# Mutations in a minibinder against a DUF4367 protein

The target was a DUF4367 domain-containing protein from Bacillota.

Target sequence: MGTYVEKPSLKVDWEQYADHATNDSMVKRGINQEMVDSYVANGKALSQGNGKYAFVSRDGVAVVTSNGKLVTTWSSANFDANMLEIVDKLFGKGK

Starting binder: SFEAFLESLKTEEGYREALDRMENPNGSPDSMRERGIISEAQLEEFHEKLFRAMMPFIKKELQ

Predicted starting complex, target first:
Amino acid sequence: MGTYVEKPSLKVDWEQYADHATNDSMVKRGINQEMVDSYVANGKALSQGNGKYAFVSRDGVAVVTSNGKLVTTWSSANFDANMLEIVDKLFGKGK
Amino acid sequence: SFEAFLESLKTEEGYREALDRMENPNGSPDSMRERGIISEAQLEEFHEKLFRAMMPFIKKELQ
């Protein structure tokens, strides 16, 4: 789990999951669909097993299933020291 | 119970099962919220605990 993978061509399927309660939850954290798409597009993919991927970027993280369902998302405003360490390992300082 | 489910997130096995459960149309926290079985606050607690569980497991794998 958490192993680097080649970037999959995976995107959140906002239309299929339009009524998904997680989408309302993310808005309360100040995260919109465009931000999540950016995390996926710019992030490094870390396999979480069974077709789930964490896309980690400096600006946020999105966990997405292989079917395009958003599991959870968090912006860098909510990153703690553990997450900042992860980001530094993935992207290096100053990048 | 939902509280027992949240407690299970403290283990790697429980975390992985939670990710699988998100794809279950009848058992996912999203389905439960949409059906009024859990509150908005309980869904938010799930997301926070899931995120806190994820970080240690990712750090372990990046070592």

All structures and effects described here were computed, and none was measured experimentally.

## L19R and S28T

The first mutant altered binder L19, in helix 2 against target Q48 and K52, and loop residue S28, which grazed target K69. Predicted binding was reduced, so the starting design remained the baseline. R19 met target M1 in a shifted pose, possibly because target K52 repelled it.

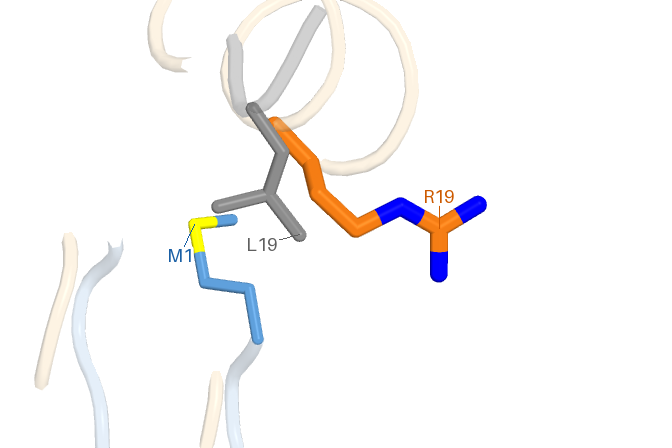
L19R near target M1, with the old binder overlaid on the new pose (old side chain gray, new orange, target blue). Only one of the repeated predictions is pictured each time, with dashes for its possible hydrogen bonds; the text goes by what most predictions agree on, which may be fewer bonds.

## R16K and E61M

Binder R16 (helix 2) only brushed target Q48 and G49, as E61 (helix 4) did G2 and T3. Replacing them improved the modelled interface, and both mutations entered the baseline. M61 made a backbone hydrogen bond to target T3 and packed against T3 and L46, a plausible source of the gain, although K16 may have contributed.

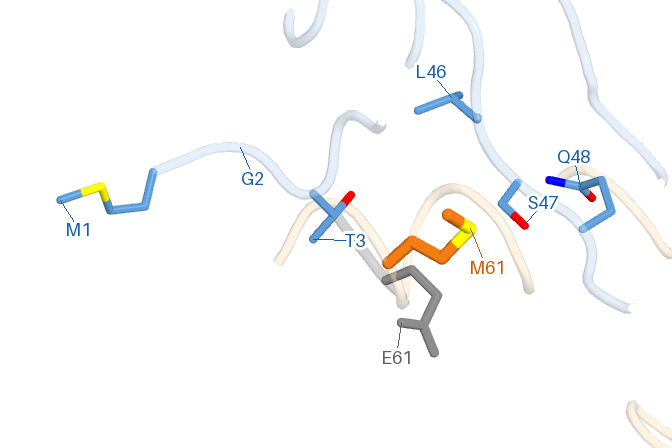
E61M beside target T3 and L46.

## P25M and M61E

This mutant replaced binder P25, a loop residue without lasting contacts, and M61, which lay against target T3 and L46. It was a far poorer predicted binder and docked differently. E61 retained little contact, and losing proline may also have loosened the loop.

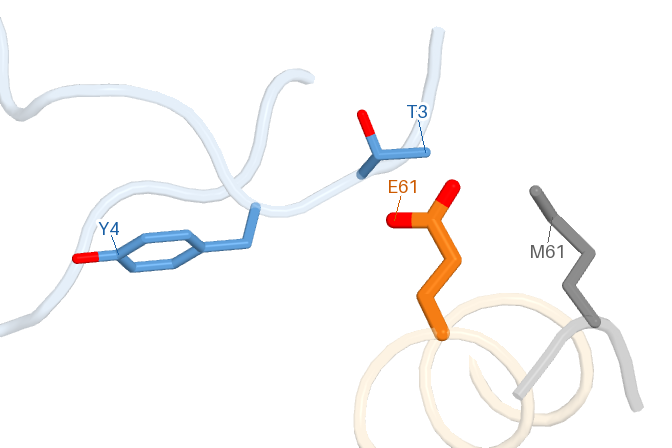
M61E near target T3 and Y4.

## D20Y and K59H

Binder D20 (helix 2) had polar bonds to target N50 and K52, while K59 (helix 4) bonded to N82 and E85 and touched I86. The predicted effect of substituting them was negative. Y20 made only glancing contact and H59 kept only packing, suggesting that the lost salt bridges and hydrogen bonds mattered.

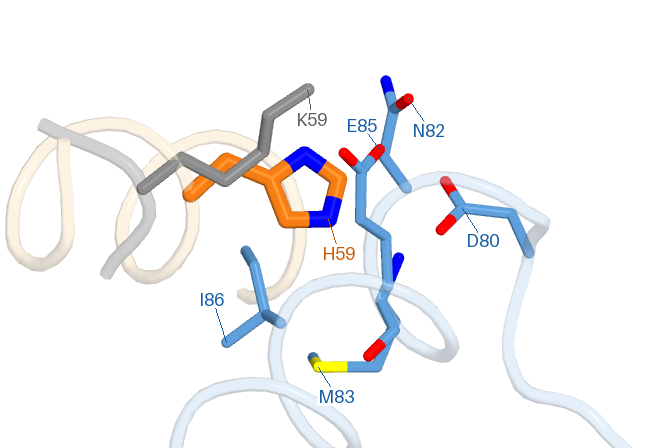
K59H beside target N82, E85 and I86.

## D20E and L62V

Binder D20, partner of target N50 and K52, was lengthened, and L62, in helix 4 against target I86, K89 and L90, was shortened. The modelled interface deteriorated. Both replacements kept those partners, leaving the cause unclear, though binder M55 lost contact with target N82 and I86.

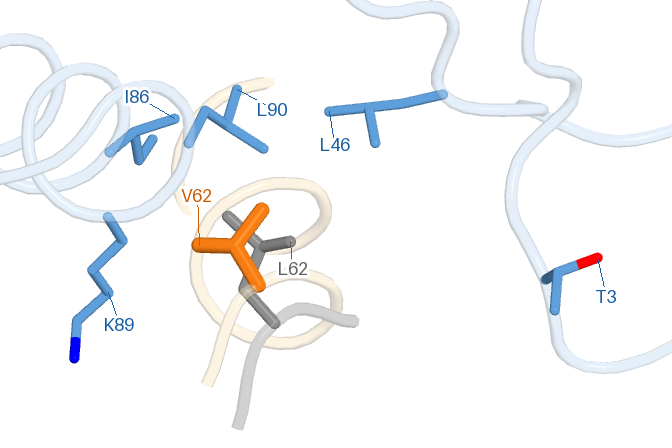
L62V among target L46, I86, K89 and L90.

## K16M and F57E

Target Q48 was touched lightly by binder K16 and more closely by F57 of helix 4. Their replacement was expected to hurt. M16 packed against target M1 and Q48, but E57 left Q48, so losing the aromatic ring may have outweighed that gain.

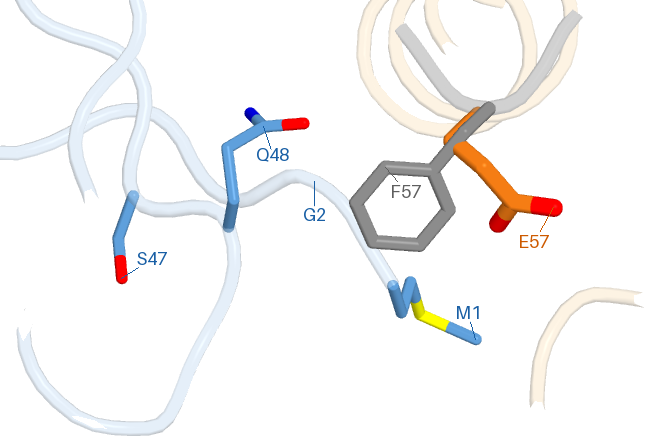
F57E near target M1, G2 and Q48.

## R52L and I58E

In binder helix 4, R52 formed a salt bridge with target D80, and I58 rested on L46 and I86. Mutating both reduced predicted binding. The pose shifted and neither replacement kept these contacts; glutamate was probably ill suited to the nonpolar patch.

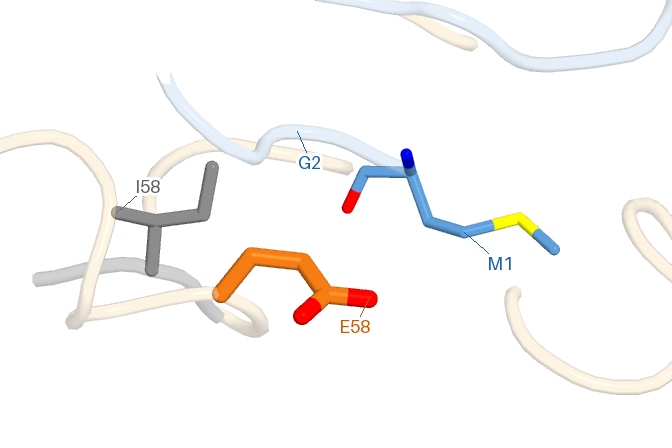
I58E near target M1 and G2.

## Y15E and E48Y

Binder Y15 (helix 2) hydrogen-bonded to and packed against target Q48, while E48 (helix 4) lay on W74. The predicted effect of this pair was strongly negative. Y48 reached target R29, T72 and W74, but E15 lost contact and the binder moved, suggesting that Y15 had helped anchor helix 2.

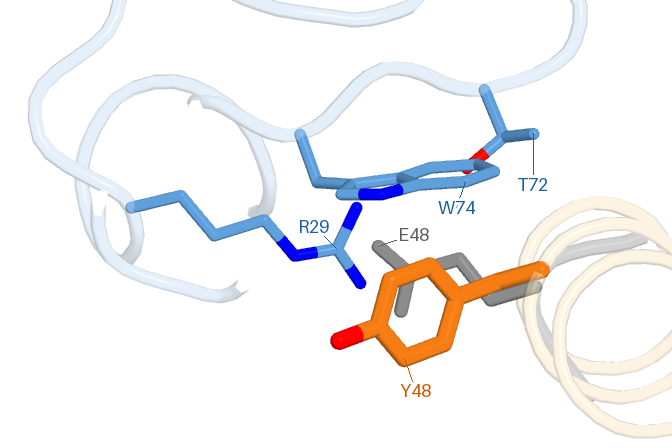
E48Y beside target R29, T72 and W74.

## F51M and M55H

In binder helix 4, F51 sat against target W74, F79 and M83, and M55 against D80, N82, M83 and I86. The mutant was a poorer predicted binder. M51 kept the old partners and H55 hydrogen-bonded to target D80, yet the pose shifted, perhaps reflecting a less suitable nonpolar surface.

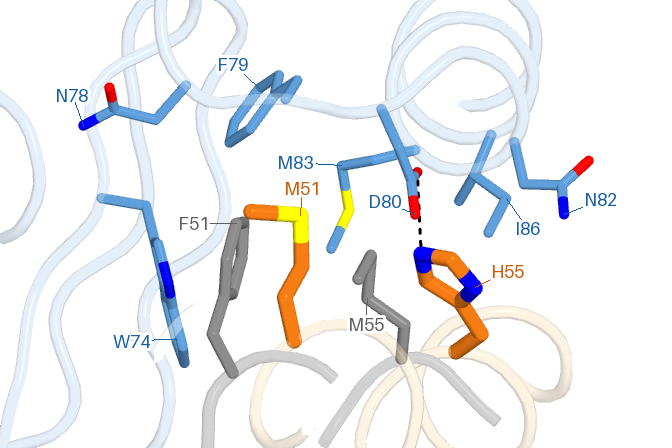
F51M and M55H with target W74, F79, D80 and M83.

## R33Y and K59I

Binder R33 (helix 3) touched target A21, and K59 engaged N82, E85 and I86. With both replaced, the modelled interface deteriorated. Y33 left A21 as the pose shifted, and I59 offered packing without polar bonds, again suggesting that lysine's charged tip was useful.

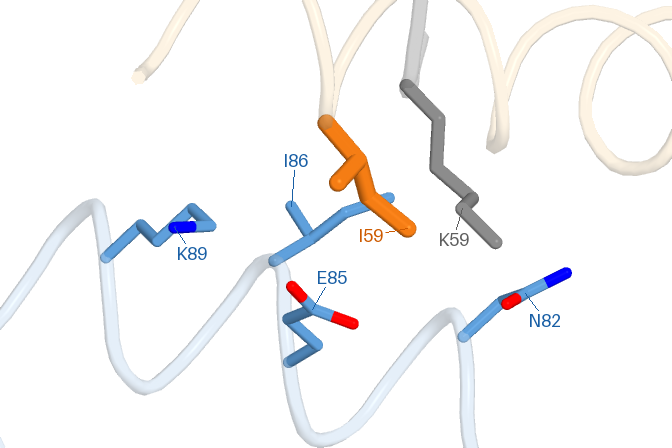
K59I beside target N82, E85, I86 and K89.

## E48N and M55V

Smaller residues replaced binder E48, on target W74, and M55, on D80, N82, M83 and I86. Predicted binding improved, and this mutant became the baseline. N48 hydrogen-bonded to target N78, while V55 retained N82 and M83. The new bond, the compact nonpolar side chain or both may have seated helix 4 better.

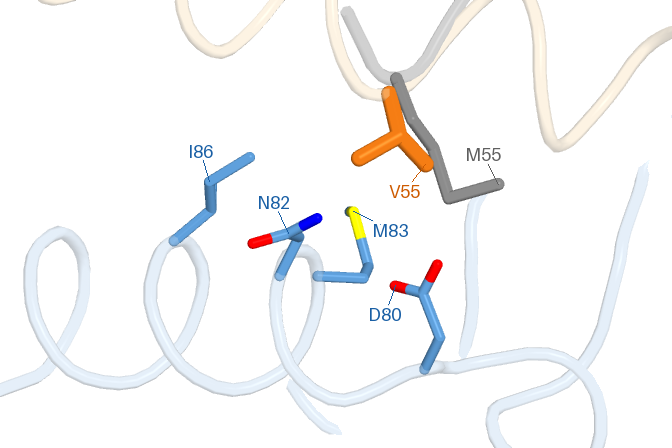
M55V with target D80, N82, M83 and I86.

## D30E and F51G

Binder D30 (helix 3) contacted target A21 and T22 and hydrogen-bonded to S25, while F51 covered W74, N78, F79 and M83. These mutations sharply reduced predicted binding. E30 kept only T22, and G51 scarcely reached W74, probably leaving the hydrophobic patch uncovered.

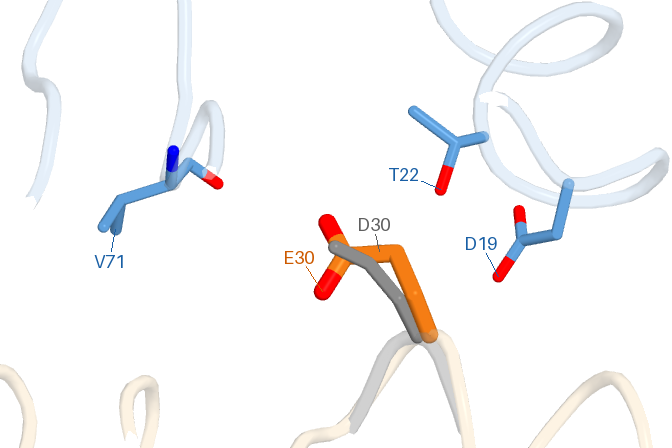
D30E near target D19, T22 and V71.

## M22L and M61Q

Binder M22 (helix 2) lay on target T72, and M61 on L46 and S47. The predicted effect of exchanging them was positive, and both mutations were carried forward. L22 added packing against target V71, while Q61 hydrogen-bonded to Q48 and the S47 backbone of the target. Either could explain the gain.

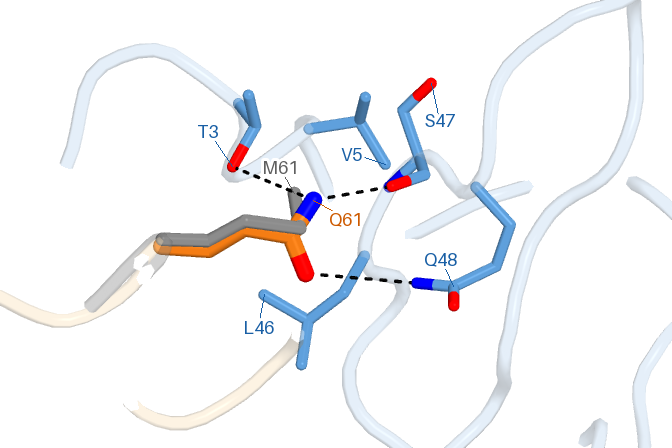
M61Q beside target L46, S47 and Q48.

## I58L and L62P

Binder I58 touched target L46 and I86; L62 touched I86 and L90 and made a backbone hydrogen bond to K89. The mutant's modelled interface deteriorated greatly. Both replacements left I86 for the target's N-terminal residues in a shifted pose. Proline, lacking an amide hydrogen, may have disrupted the end of helix 4.

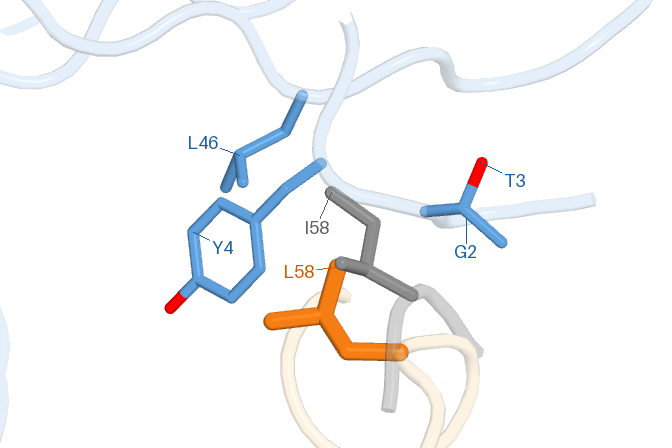
I58L with target G2, T3, Y4 and L46.

## D30S and F51N

Neutral polar residues replaced binder D30, bonded to target S25, and F51, on the patch around target W74. The result was a much poorer predicted binder. S30 preserved the hydrogen bond, whereas N51 retained only W74, making lost hydrophobic packing the likelier cause.

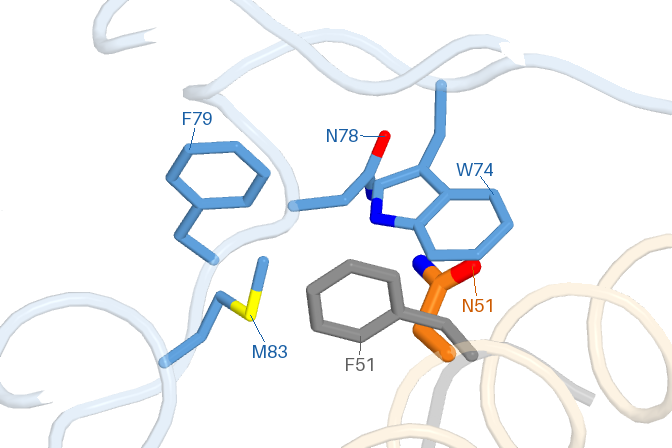
F51N with target W74, N78, F79 and M83.

## E40L and Q61P

In binder helix 4, E40 formed a salt bridge with target K28, and Q61 bonded to S47 and Q48. These mutations were expected to hurt considerably. Neither new residue held a lasting contact and the pose moved, plausibly through both lost polar bonds and helix distortion by proline.

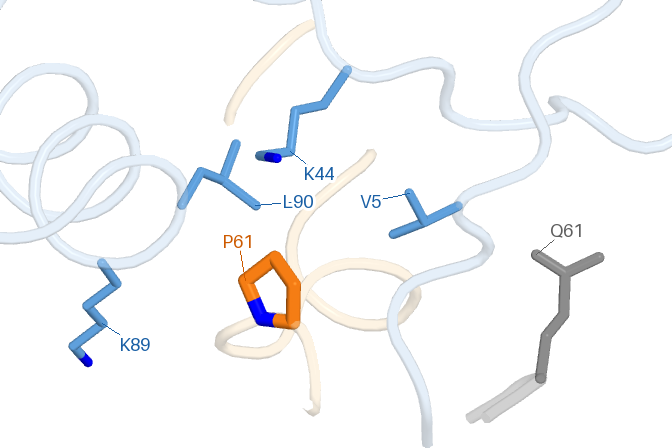
Q61P with target V5, K44, K89 and L90.

## D30E and F51R

Binder D30, bonded to target S25, was lengthened again, and F51, on target W74, N78, F79 and M83, became arginine. Predicted binding fell steeply. E30 lost the hydrogen bond and R51 lost F79 and M83, nonpolar residues that probably accommodated its charge poorly.

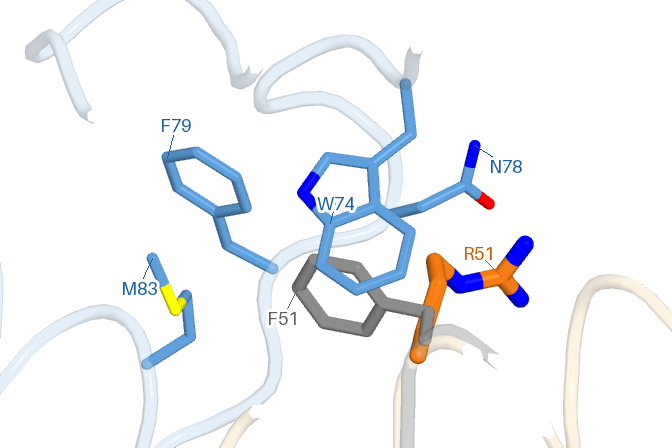
R51 of mutation F51R with target W74, N78, F79 and M83.

## Y15K and L43Y

Binder Y15 bonded to and lay against target Q48, while L43 (helix 4) grazed S25. Substituting them had a negative predicted effect. K15 kept the hydrogen bond without the packing; Y43 bonded to target R29, but binder E40 lost its salt bridge to target K28. Either loss may have contributed.

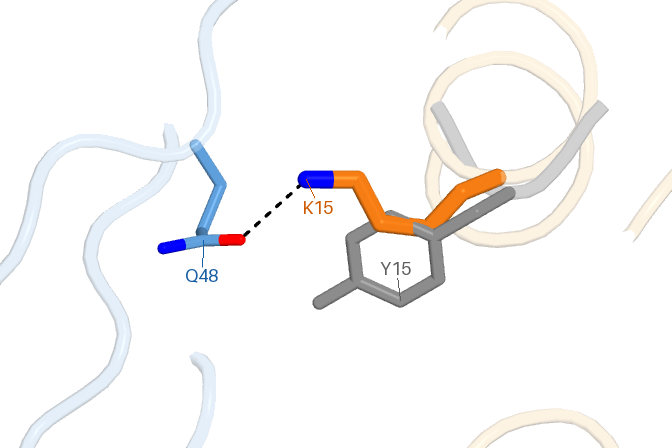
Y15K beside target Q48.

## F51M and K59R

Conservative mutations altered binder F51, on the patch around target W74, and K59, at target N82, E85 and I86. Predicted binding was reduced. R59 preserved lysine's interactions, whereas M51 exchanged target M83 for D80, and binder N48 lost its bond to target N78. Methionine may have been an imperfect substitute for the rigid ring.

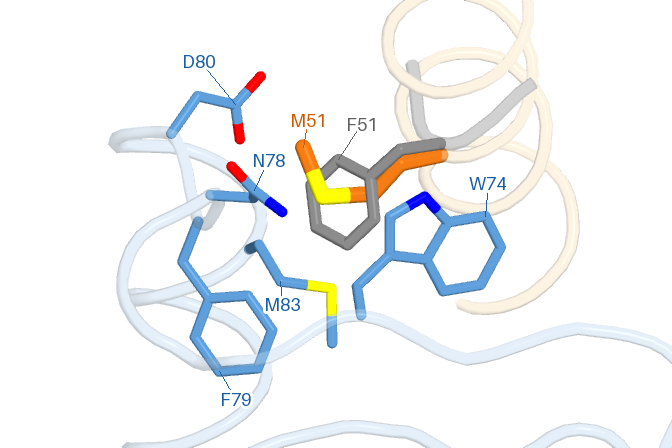
F51M with target W74, F79, D80 and M83.

## The design with R16K, M22L, E48N, M55V and E61Q

The best design carried these five mutations. It was a far better predicted binder than the starting sequence, and its interface was modelled with confidence.

Final binder: SFEAFLESLKTEEGYKEALDRLENPNGSPDSMRERGIISEAQLEEFHNKLFRAMVPFIKKQLQ

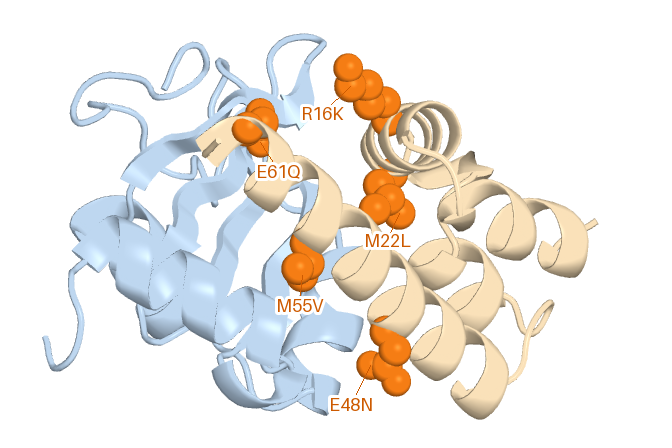
The final complex, with the target pale blue, the binder pale orange and the mutated side chains as orange spheres.

Because mutations came in pairs, individual preferences remained inferences. The predictions favored a nonpolar face on binder helix 4: aromatic F51 on target W74, F79 and M83, compact V55 on M83, and aliphatic I58 and L62 across L46, I86 and L90. On binder helix 2, they favored tyrosine at 15 against target Q48, and leucines at 19 and 22 against the surface that included target V63, V71 and T72.

Around this packing, the models preferred matched polar partners. Binder D20, E40 and K59 formed salt bridges with target K52, K28 and E85, respectively, while binder D30, N48 and Q61 hydrogen-bonded to target S25, N78 and the S47–Q48 pair. The predictions disfavored mutants that replaced F51, placed charge at binder positions 15, 19, 57 or 58, removed those salt bridges, or introduced proline near the end of helix 4.